Student: The target is a DUF4157 domain-containing protein from Gammaproteobacteria: MKDLNSYLHLVVLWAKKHHDLIQEQGAELNEEGMEMARSVGVAEPERIRIMLVDEIPFQEDPVVYSLAKSVGMLSGQVSGITFGHSIYIVKACQSARLYSHEFRHVHQYEVLGSIGAFMDVYLEQVMTFGYHQAPLEKDARQFEAGP

The starting nanobody, numbered sequentially along its chain, is: QVQLVESGGGLVQAGGSLRLSCAASGRLLRSTVMGWYRQAPGKQRELVAAIRADGRTLYGDFVKGRFTISRGNAKNTVYLQMNSLSVEDTAVYYCAALLLLIKGKDVGDADYASYWGQGTQVTVSS

Backbone model:
């Protein structure tokens, strides 16, 4: 029987590593970006950093890759991912819809209080409902720019 | 989906004028930058003009005051008034909706274009 606590620990370490990398190397929002972030509930948009990448680095960690695949996250193109106030955005996928979706995840991190707290809730949801039906993903889709 | 529909292209004599229009349908964020790019045969697509939601504009260096970009009342339509046209202005002109949300990036790089129109041909005869 797989131990969910061991998955959680590894996912949190991976998320914190990339959070820190993006905070160090990523770009700040301009005024338009801050307005969009506020519109979806972000309290501290000045802390957001964006790193534009060609692809999300899931394959750096075999456990994270395997988990993401198993919950259905990798069945399509993964265009962005959020860790606290740090965001990877795939360059080719930039859109108002994608940015607003990821900013809503920043809001969720703010409410839940930490990367660890977010991942605890998020992993339970994706293991229970699958990626597409996880309540945190449904919430983010509700706040996407456009209907 | 967002769709951008260009109109107003055609054949014009050198020294003449054309007005291009672009209507965006769908769910553009009001802070979206809209603009015009052009591509001549054998050349890369280049910025002609862009306009932010707050009205600030940027022009490609080759424009030299000849072209003016503006937004319509509903802010989902943009116009490009092109005056003093020359044969070097012959190209397909594309409307684009650009997403510029991060610092250190300026209007003028197609990497930020989120949506593109089908293009309208402008041909300037001598």
């Amino acid at each position: 029987m797989k131990d969910l606590n061991s998955y959680l620990h590894l996912v949190v370490l991976w998320a914190k590593k990339h959070h820190d990398l993006i905070q160090e190397q990523g770009a700040e929002l301009n005024e338009e970006g801050m307005e969009m972030a506020r519109s979806v509930g972000v309290a501290e948009p000045e802390r957001i950093r964006i790193m534009l990448v060609d692809e999300i680095p899931f394959q750096e960690d075999p456990v994270v890759y395997s988990l993401a695949k198993s919950v259905g996250m990798l069945s399509g193109q993964v265009s962005g991912i959020t860790f606290g106030h740090s965001i990877y955005i795939v360059k080719a996928c930039q859109s108002a819809r994608l940015y607003s979706h990821e900013f809503r995840h920043v809001h969720q991190y703010e409410v839940l209080g930490s990367i660890g707290a977010f991942m605890d809730v998020y992993l339970e949801q994706v293991m229970t409902f699958g990626y597409h039906q996880a309540p945190l993903e449904k919430d983010a889709r509700q706040f996407e720019a456009g209907p | 989906q967002v769709q951008l529909v260009e109109s107003g292209g055609g054949l014009v004599q050198a020294g003449g004028s054309l007005r291009l229009s672009c209507a965006a349908s769908g769910r553009l964020l009001r802070s979206t930058v809209m603009g015009w790019y052009r591509q001549a045969p054998g050349k890369q697509r280049e910025l002609v003009a862009a306009i932010r939601a707050d009205g600030r504009t940027l022009y490609g260096d080759f424009v030299k005051g000849r072209f003016t970009i503006s937004r319509g009342n509903a802010k989902n339509t943009v116009y490009l008034q092109m005056n003093s046209l020359s044969v070097e202005d012959t190209a397909v002109y594309y409307c684009a909706a650009l997403l510029l949300l991060i610092k250190g990036k300026d209007v003028g790089d197609a990497d930020y274009a989120s949506y593109w129109g089908q293009g309208t041909q402008v041909t300037v005869s001598s």

All structures and binding outcomes here are computed predictions, not measurements.

The first trial is L99W/S114F, in CDR3. Binder L99 rests against target S95, A96 and Y99, while S114 grazes target Q94 and S95. Is this a neutral change for predicted binding?

Tutor: No, it's detrimental. No reliable pose emerges, so contacts can't show which mutation is responsible.

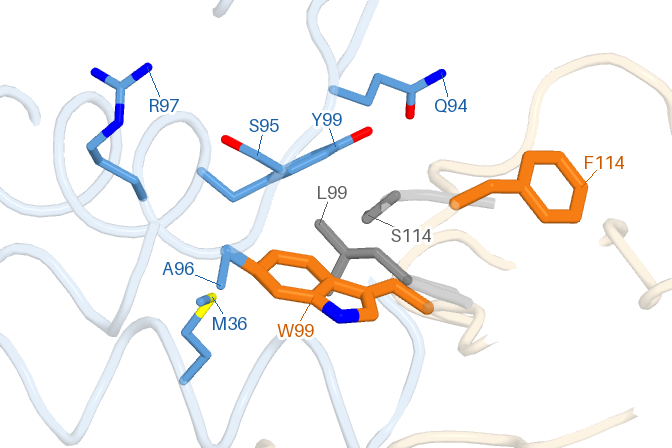
L99W/S114F near target S95, A96 and Y99, with old side chains gray, new ones orange and target residues blue. In every panel, a dashed line is a polar contact in that particular model; only those that persist from model to model count as bonds in the text.

Student: Binder I102 sits against target I50 and L52. Is I102S bad news for binding?

Tutor: Yes, predicted binding suffers, and the placement becomes uncertain. Serine is probably too small and polar for those hydrophobic strand residues.

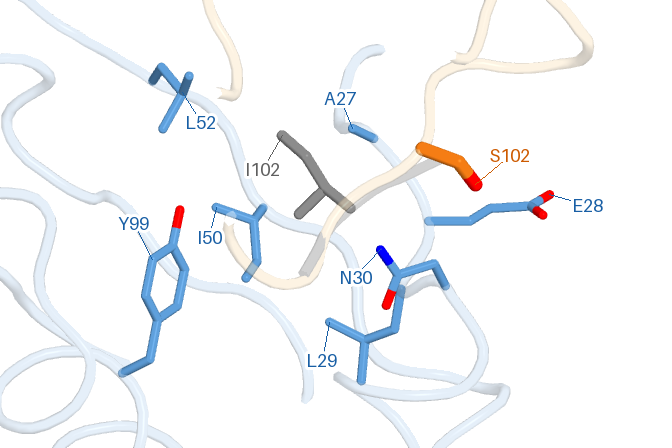
I102S near target I50 and L52.

Student: Binder L29, in CDR1, touches target M36, and L99 meets target S95, A96 and Y99. Does binding get worse or better with L29K/L99I?

Tutor: Most likely neither, by the prediction. K29 forms a salt bridge with target E32, but I99 only brushes target A96, and binder S31 stops packing on E32. Gains and losses may cancel.

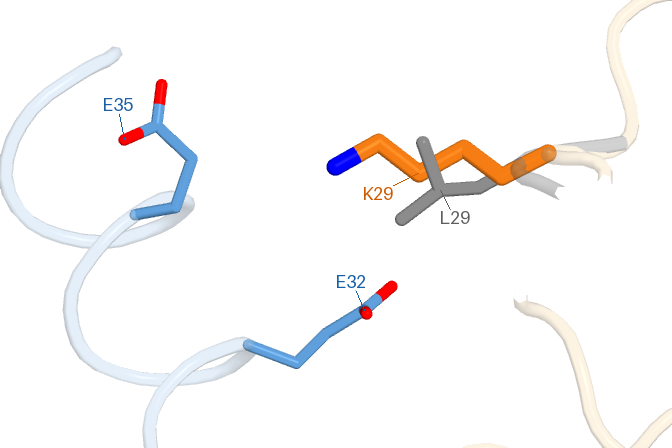
L29K near target E32 and E35, with the old binder overlaid on the new pose.

Student: Binder K103 pairs backbones and forms a salt bridge with target E28, and packs against E28 and N30. Is K103R a gain-of-affinity mutation?

Tutor: No, predicted affinity is about unchanged. Arginine, also positive, keeps the backbone bond and salt bridge, so the lost packing on target N30 seems unimportant.

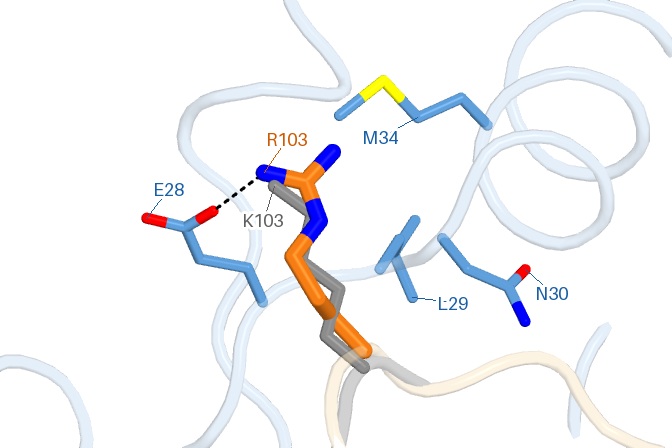
K103R near target E28 and N30.

Student: L58V/K103T changes that lysine and a CDR2 leucine with no lasting target contact. Is it affinity-enhancing, affinity-reducing or affinity-neutral?

Tutor: Affinity-neutral, as modelled. Threonine loses the salt bridge but keeps the backbone pairing and adds a hydrogen bond to target E28's backbone. The charge looks dispensable. The start remains the running best.

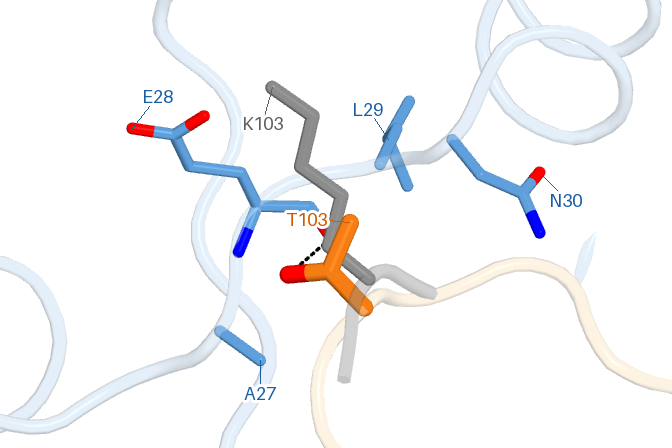
K103T near target E28 and N30.

Student: L29P/I102V replaces the leucine on target M36 and the isoleucine on target I50 and L52. Is that neutral for binding?

Tutor: No, it's predicted to be beneficial, and becomes the running best. P29 lightly touches target A96, while V102 nestles against target A27, E28 and I50. Proline may stiffen CDR1, and valine may fit more snugly, but this trial can't separate them.

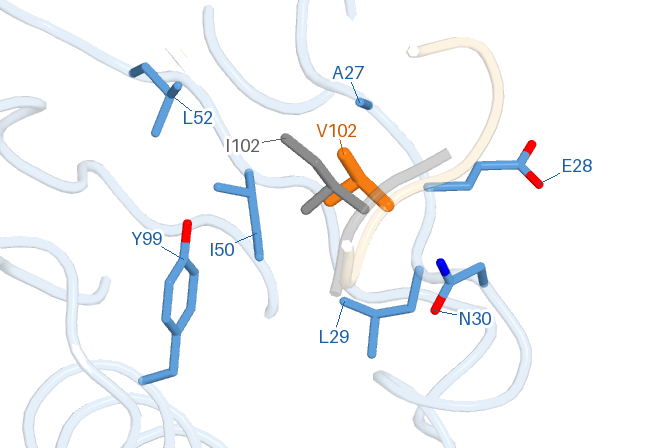
I102V near target A27, E28 and I50.

Student: With binder V102 in that spot and K103 still gripping target E28, is V102Y/K103S bad news?

Tutor: Yes, predicted binding suffers, with no dependable pose. Since threonine is tolerated at binder position 103, tyrosine's bulk at 102 is the likelier problem.

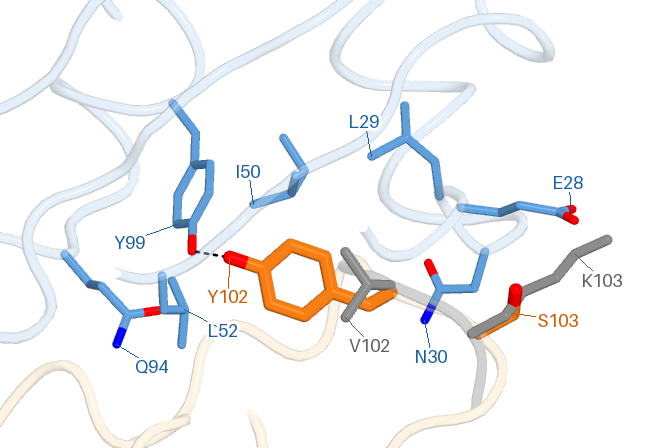
V102Y/K103S near target E28, N30 and I50.

Student: Binder L99 still lies against target S95, A96 and Y99, and A113 skims target K91 and Q94. Is binding worse or better with L99Y/A113Y?

Tutor: Better in the prediction, so both carry forward. Binder Y99 keeps leucine's packing partners and hydrogen-bonds to target E32, while Y113 has no steady contact. Binder R30 also gains a salt bridge to target E35. The added polar contacts with that helix may help, though neither mutation is isolated.

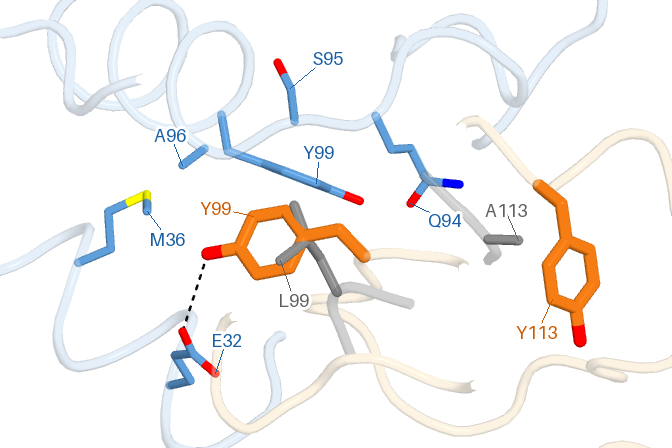
L99Y/A113Y near target E32, S95, A96 and Y99.

Student: Y99P removes that binder tyrosine and its bond to target E32. Is it a gain-of-affinity mutation?

Tutor: Yes, predicted affinity improves greatly, giving a new running best. P99 packs against target Q94 and S95. Binder P29 settles onto target A96, binder Y112 gains a backbone hydrogen bond to target Q94, and binder S114 meets target C93. Some other contacts go, but proline may hold CDR3 in a shape that suits this target loop.

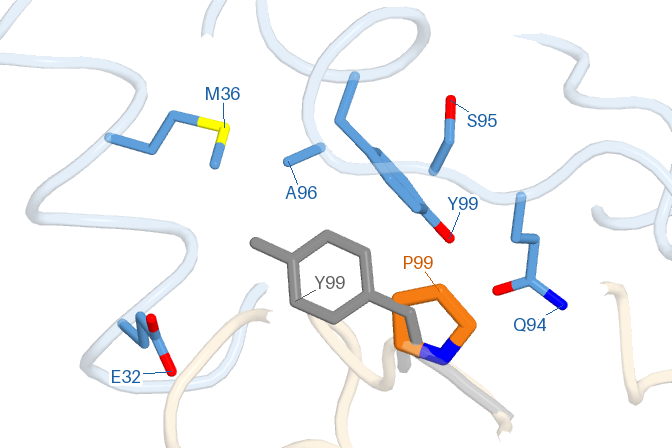
Y99P near target Q94, S95 and A96.

Student: Binder P29 now rests on target A96. How would you categorise P29K: enhancing, reducing or neutral?

Tutor: Strongly affinity-reducing, as predicted. Lysine still reaches A96, but binder R30 loses its salt bridge to target E32. Proline may position its neighbor, which could explain why lysine seems harmless earlier, when it replaces leucine.

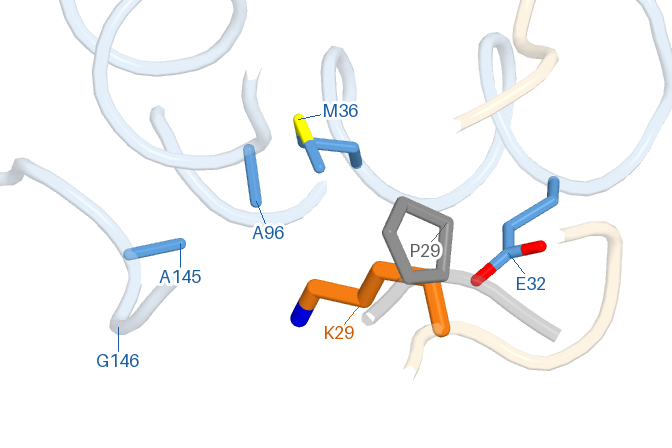
P29K near target E32 and A96.

Student: Binder L98 just grazes target Q94, and V102 contacts target A27 and I50. Is L98T/V102N a neutral change?

Tutor: No, it's predicted to be severely detrimental, leaving no trustworthy pose. Polar asparagine probably suits the hydrophobic patch poorly, like serine, though L98T may contribute.

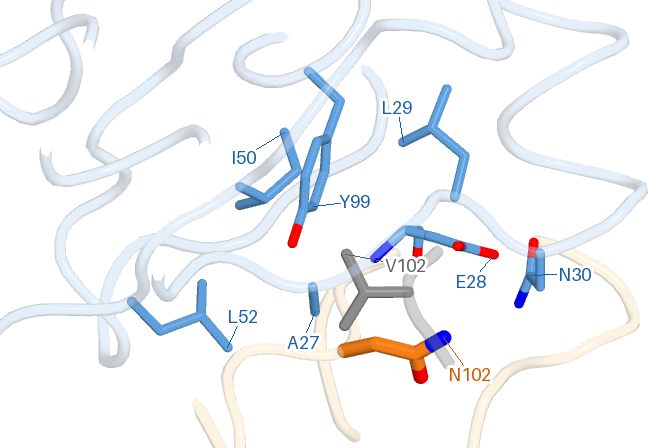
V102N overlaid on the earlier design's pose, near target A27 and I50.

Student: Binder L101 pairs backbones with target N30 and tucks against target E32, G33, M36 and Y99. Is L101Y bad news?

Tutor: Yes, predicted binding suffers badly. Tyrosine keeps those contacts and adds target A96, which binder P29 loses. The contacts don't explain so large a drop; perhaps the ring crowds the space between the helices.

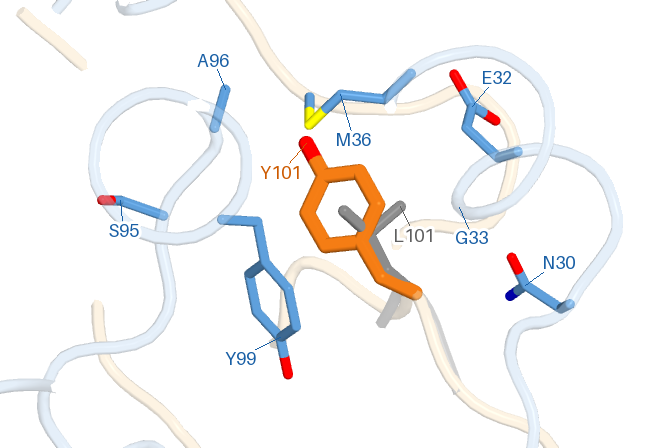
L101Y near target G33, M36, A96 and Y99.

Student: Binder K105 leans on target L52. Does binding get worse or better with K105V?

Tutor: Better, according to the prediction, and this becomes the running best. Valine hardly reaches L52, and binder V102 loses target A27, so the contacts don't explain the gain.

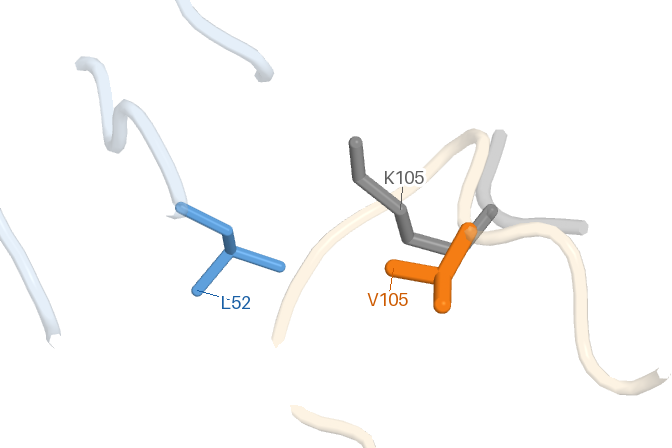
K105V near target L52.

Student: Binder V102 now sits on target I50, and K103 lies along target E28, L29 and N30. Does V102W/K103Q gain affinity?

Tutor: No, it reduces predicted affinity. Tryptophan trades I50 for target A27, L52, Q94 and Y99, while glutamine keeps the backbone pairing without the salt bridge. Binder P99 and S114 lose some packing, suggesting that the large ring displaces the loop.

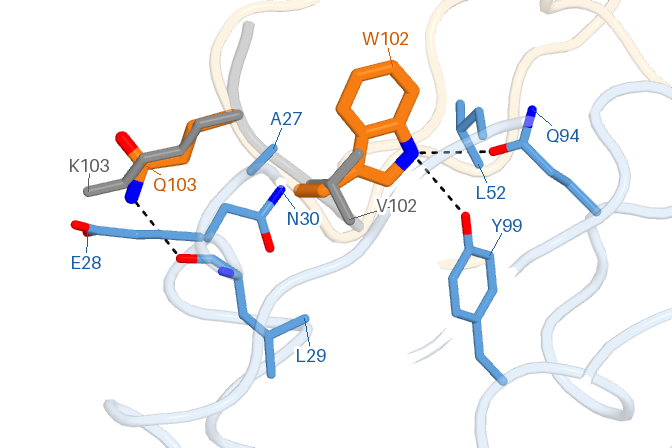
V102W/K103Q near target E28, L52, Q94 and Y99.

Student: Binder R27 brushes target G146 and P147, and L101 occupies its spot by target G33 and M36. Which category fits R27H/L101H?

Tutor: Affinity-reducing, as modelled. H27 makes no lasting contact. H101 keeps the backbone bond but stops packing on target E32. A polar ring may fit there less well than leucine, although R27H could share the blame.

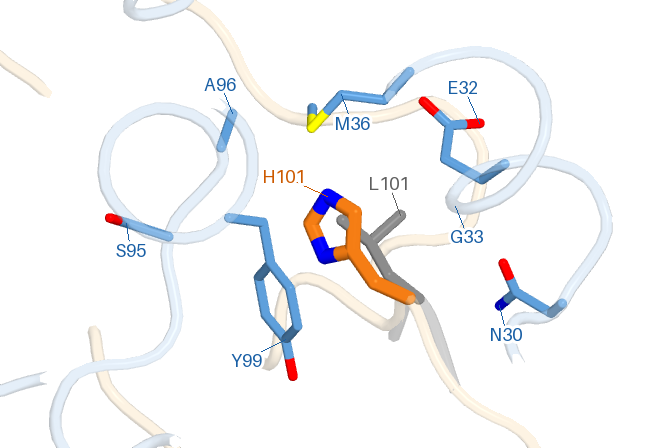
L101H near target E32, G33, M36 and Y99.

Student: Binder L100 makes a backbone hydrogen bond to target N30. Is L100P neutral for binding?

Tutor: No, it's predicted to be detrimental. That bond survives, but packing is lost between binder P99 and target S95, and between binder K103 and target E28. A second consecutive proline may distort the loop.

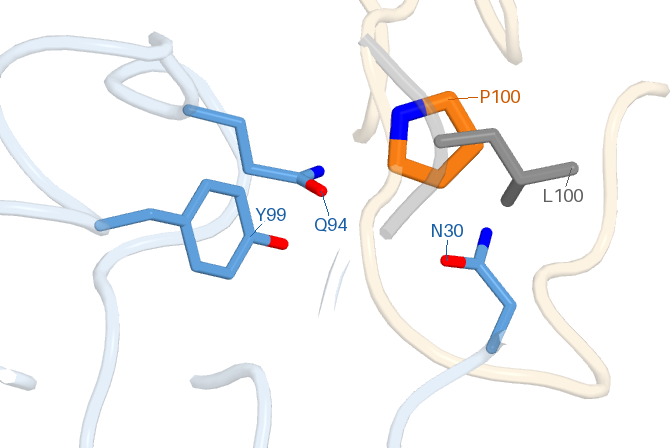
L100P near target N30, Q94 and Y99.

Student: Binder K103 has its salt bridge to target E28, while D111 sits near the similarly charged target D54. Is K103T/D111A bad news?

Tutor: No, it's neutral news for predicted binding, and the running best stands. Threonine again bonds to E28's backbone, and alanine skims target K91 and A92. Losing an attraction may offset losing a repulsion, or neither may matter much.

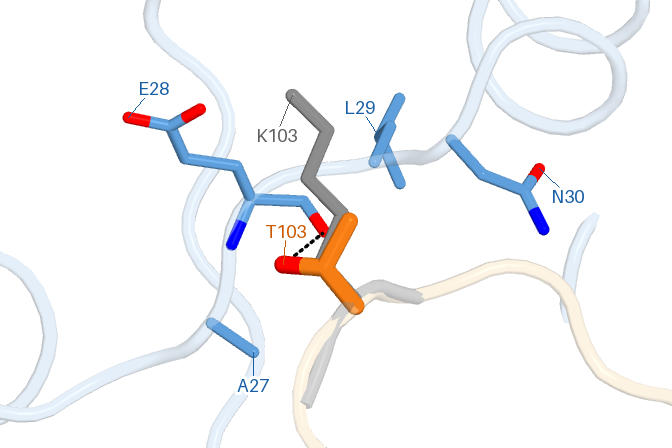
K103T near target A27, E28 and N30.

Student: L101N/V102Y replaces the leucine against the target's helices and the valine on target I50. Is binding worse or better?

Tutor: Far worse in the prediction, with no convincing pose. Adding polarity at one hydrophobic anchor and bulk at the other probably unsettles both, though their shares are unknown.

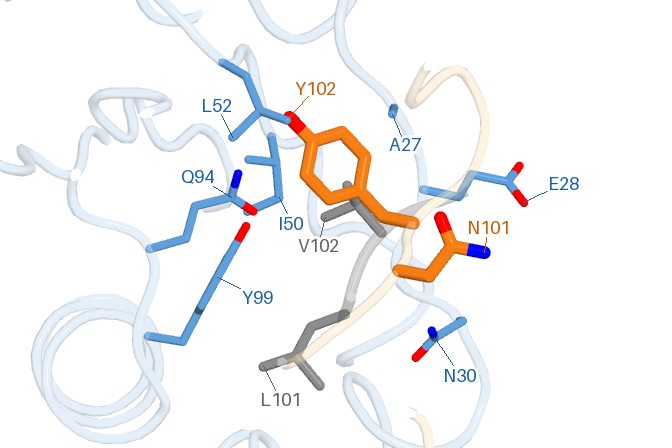
L101N/V102Y overlaid on the earlier design's pose, near target N30, I50 and Y99.

Student: Which design ranks best overall?

Tutor: The one carrying L29P/L99P/I102V/K105V/A113Y, predicted to bind far better than the start, with a confidently modelled interface: QVQLVESGGGLVQAGGSLRLSCAASGRLPRSTVMGWYRQAPGKQRELVAAIRADGRTLYGDFVKGRFTISRGNAKNTVYLQMNSLSVEDTAVYYCAALPLLVKGVDVGDADYYSYWGQGTQVTVSS

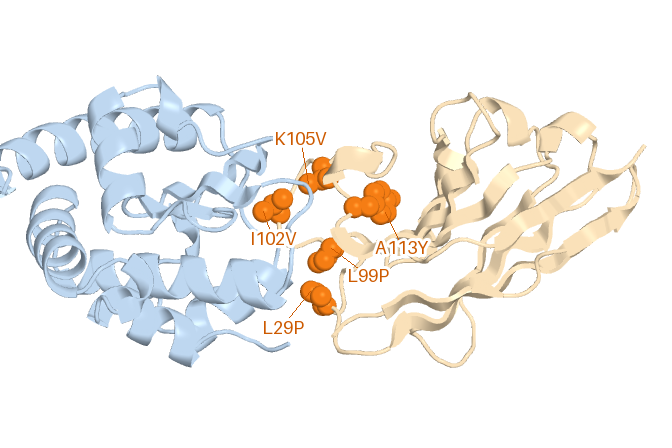
The final complex, with the target pale blue, the binder pale orange and side chains that differ from the start as orange spheres.

Student: What does this target want from a binder?

Tutor: The predictions favor a CDR3 whose backbone, at positions 101 and 103, pairs with target N30 and E28. Two aliphatic side chains anchor it: leucine at 101, against the helices bearing target M36 and Y99, and a compact residue such as valine at 102, on target I50. Binder position 103 is more forgiving, accepting lysine, arginine or threonine.

They also favor proline at binder positions 29 and 99, probably for loop shape, and valine over lysine at 105, for unclear reasons. Around that core, binder R30 forms salt bridges with target E32 and E35, binder S31 hydrogen-bonds to E32, and binder Y112 and S114 hold the target loop from K91 to Q94.

They disfavor proline at binder position 100, and polar or aromatic side chains at 101 and 102, even when a larger ring touches more of the target.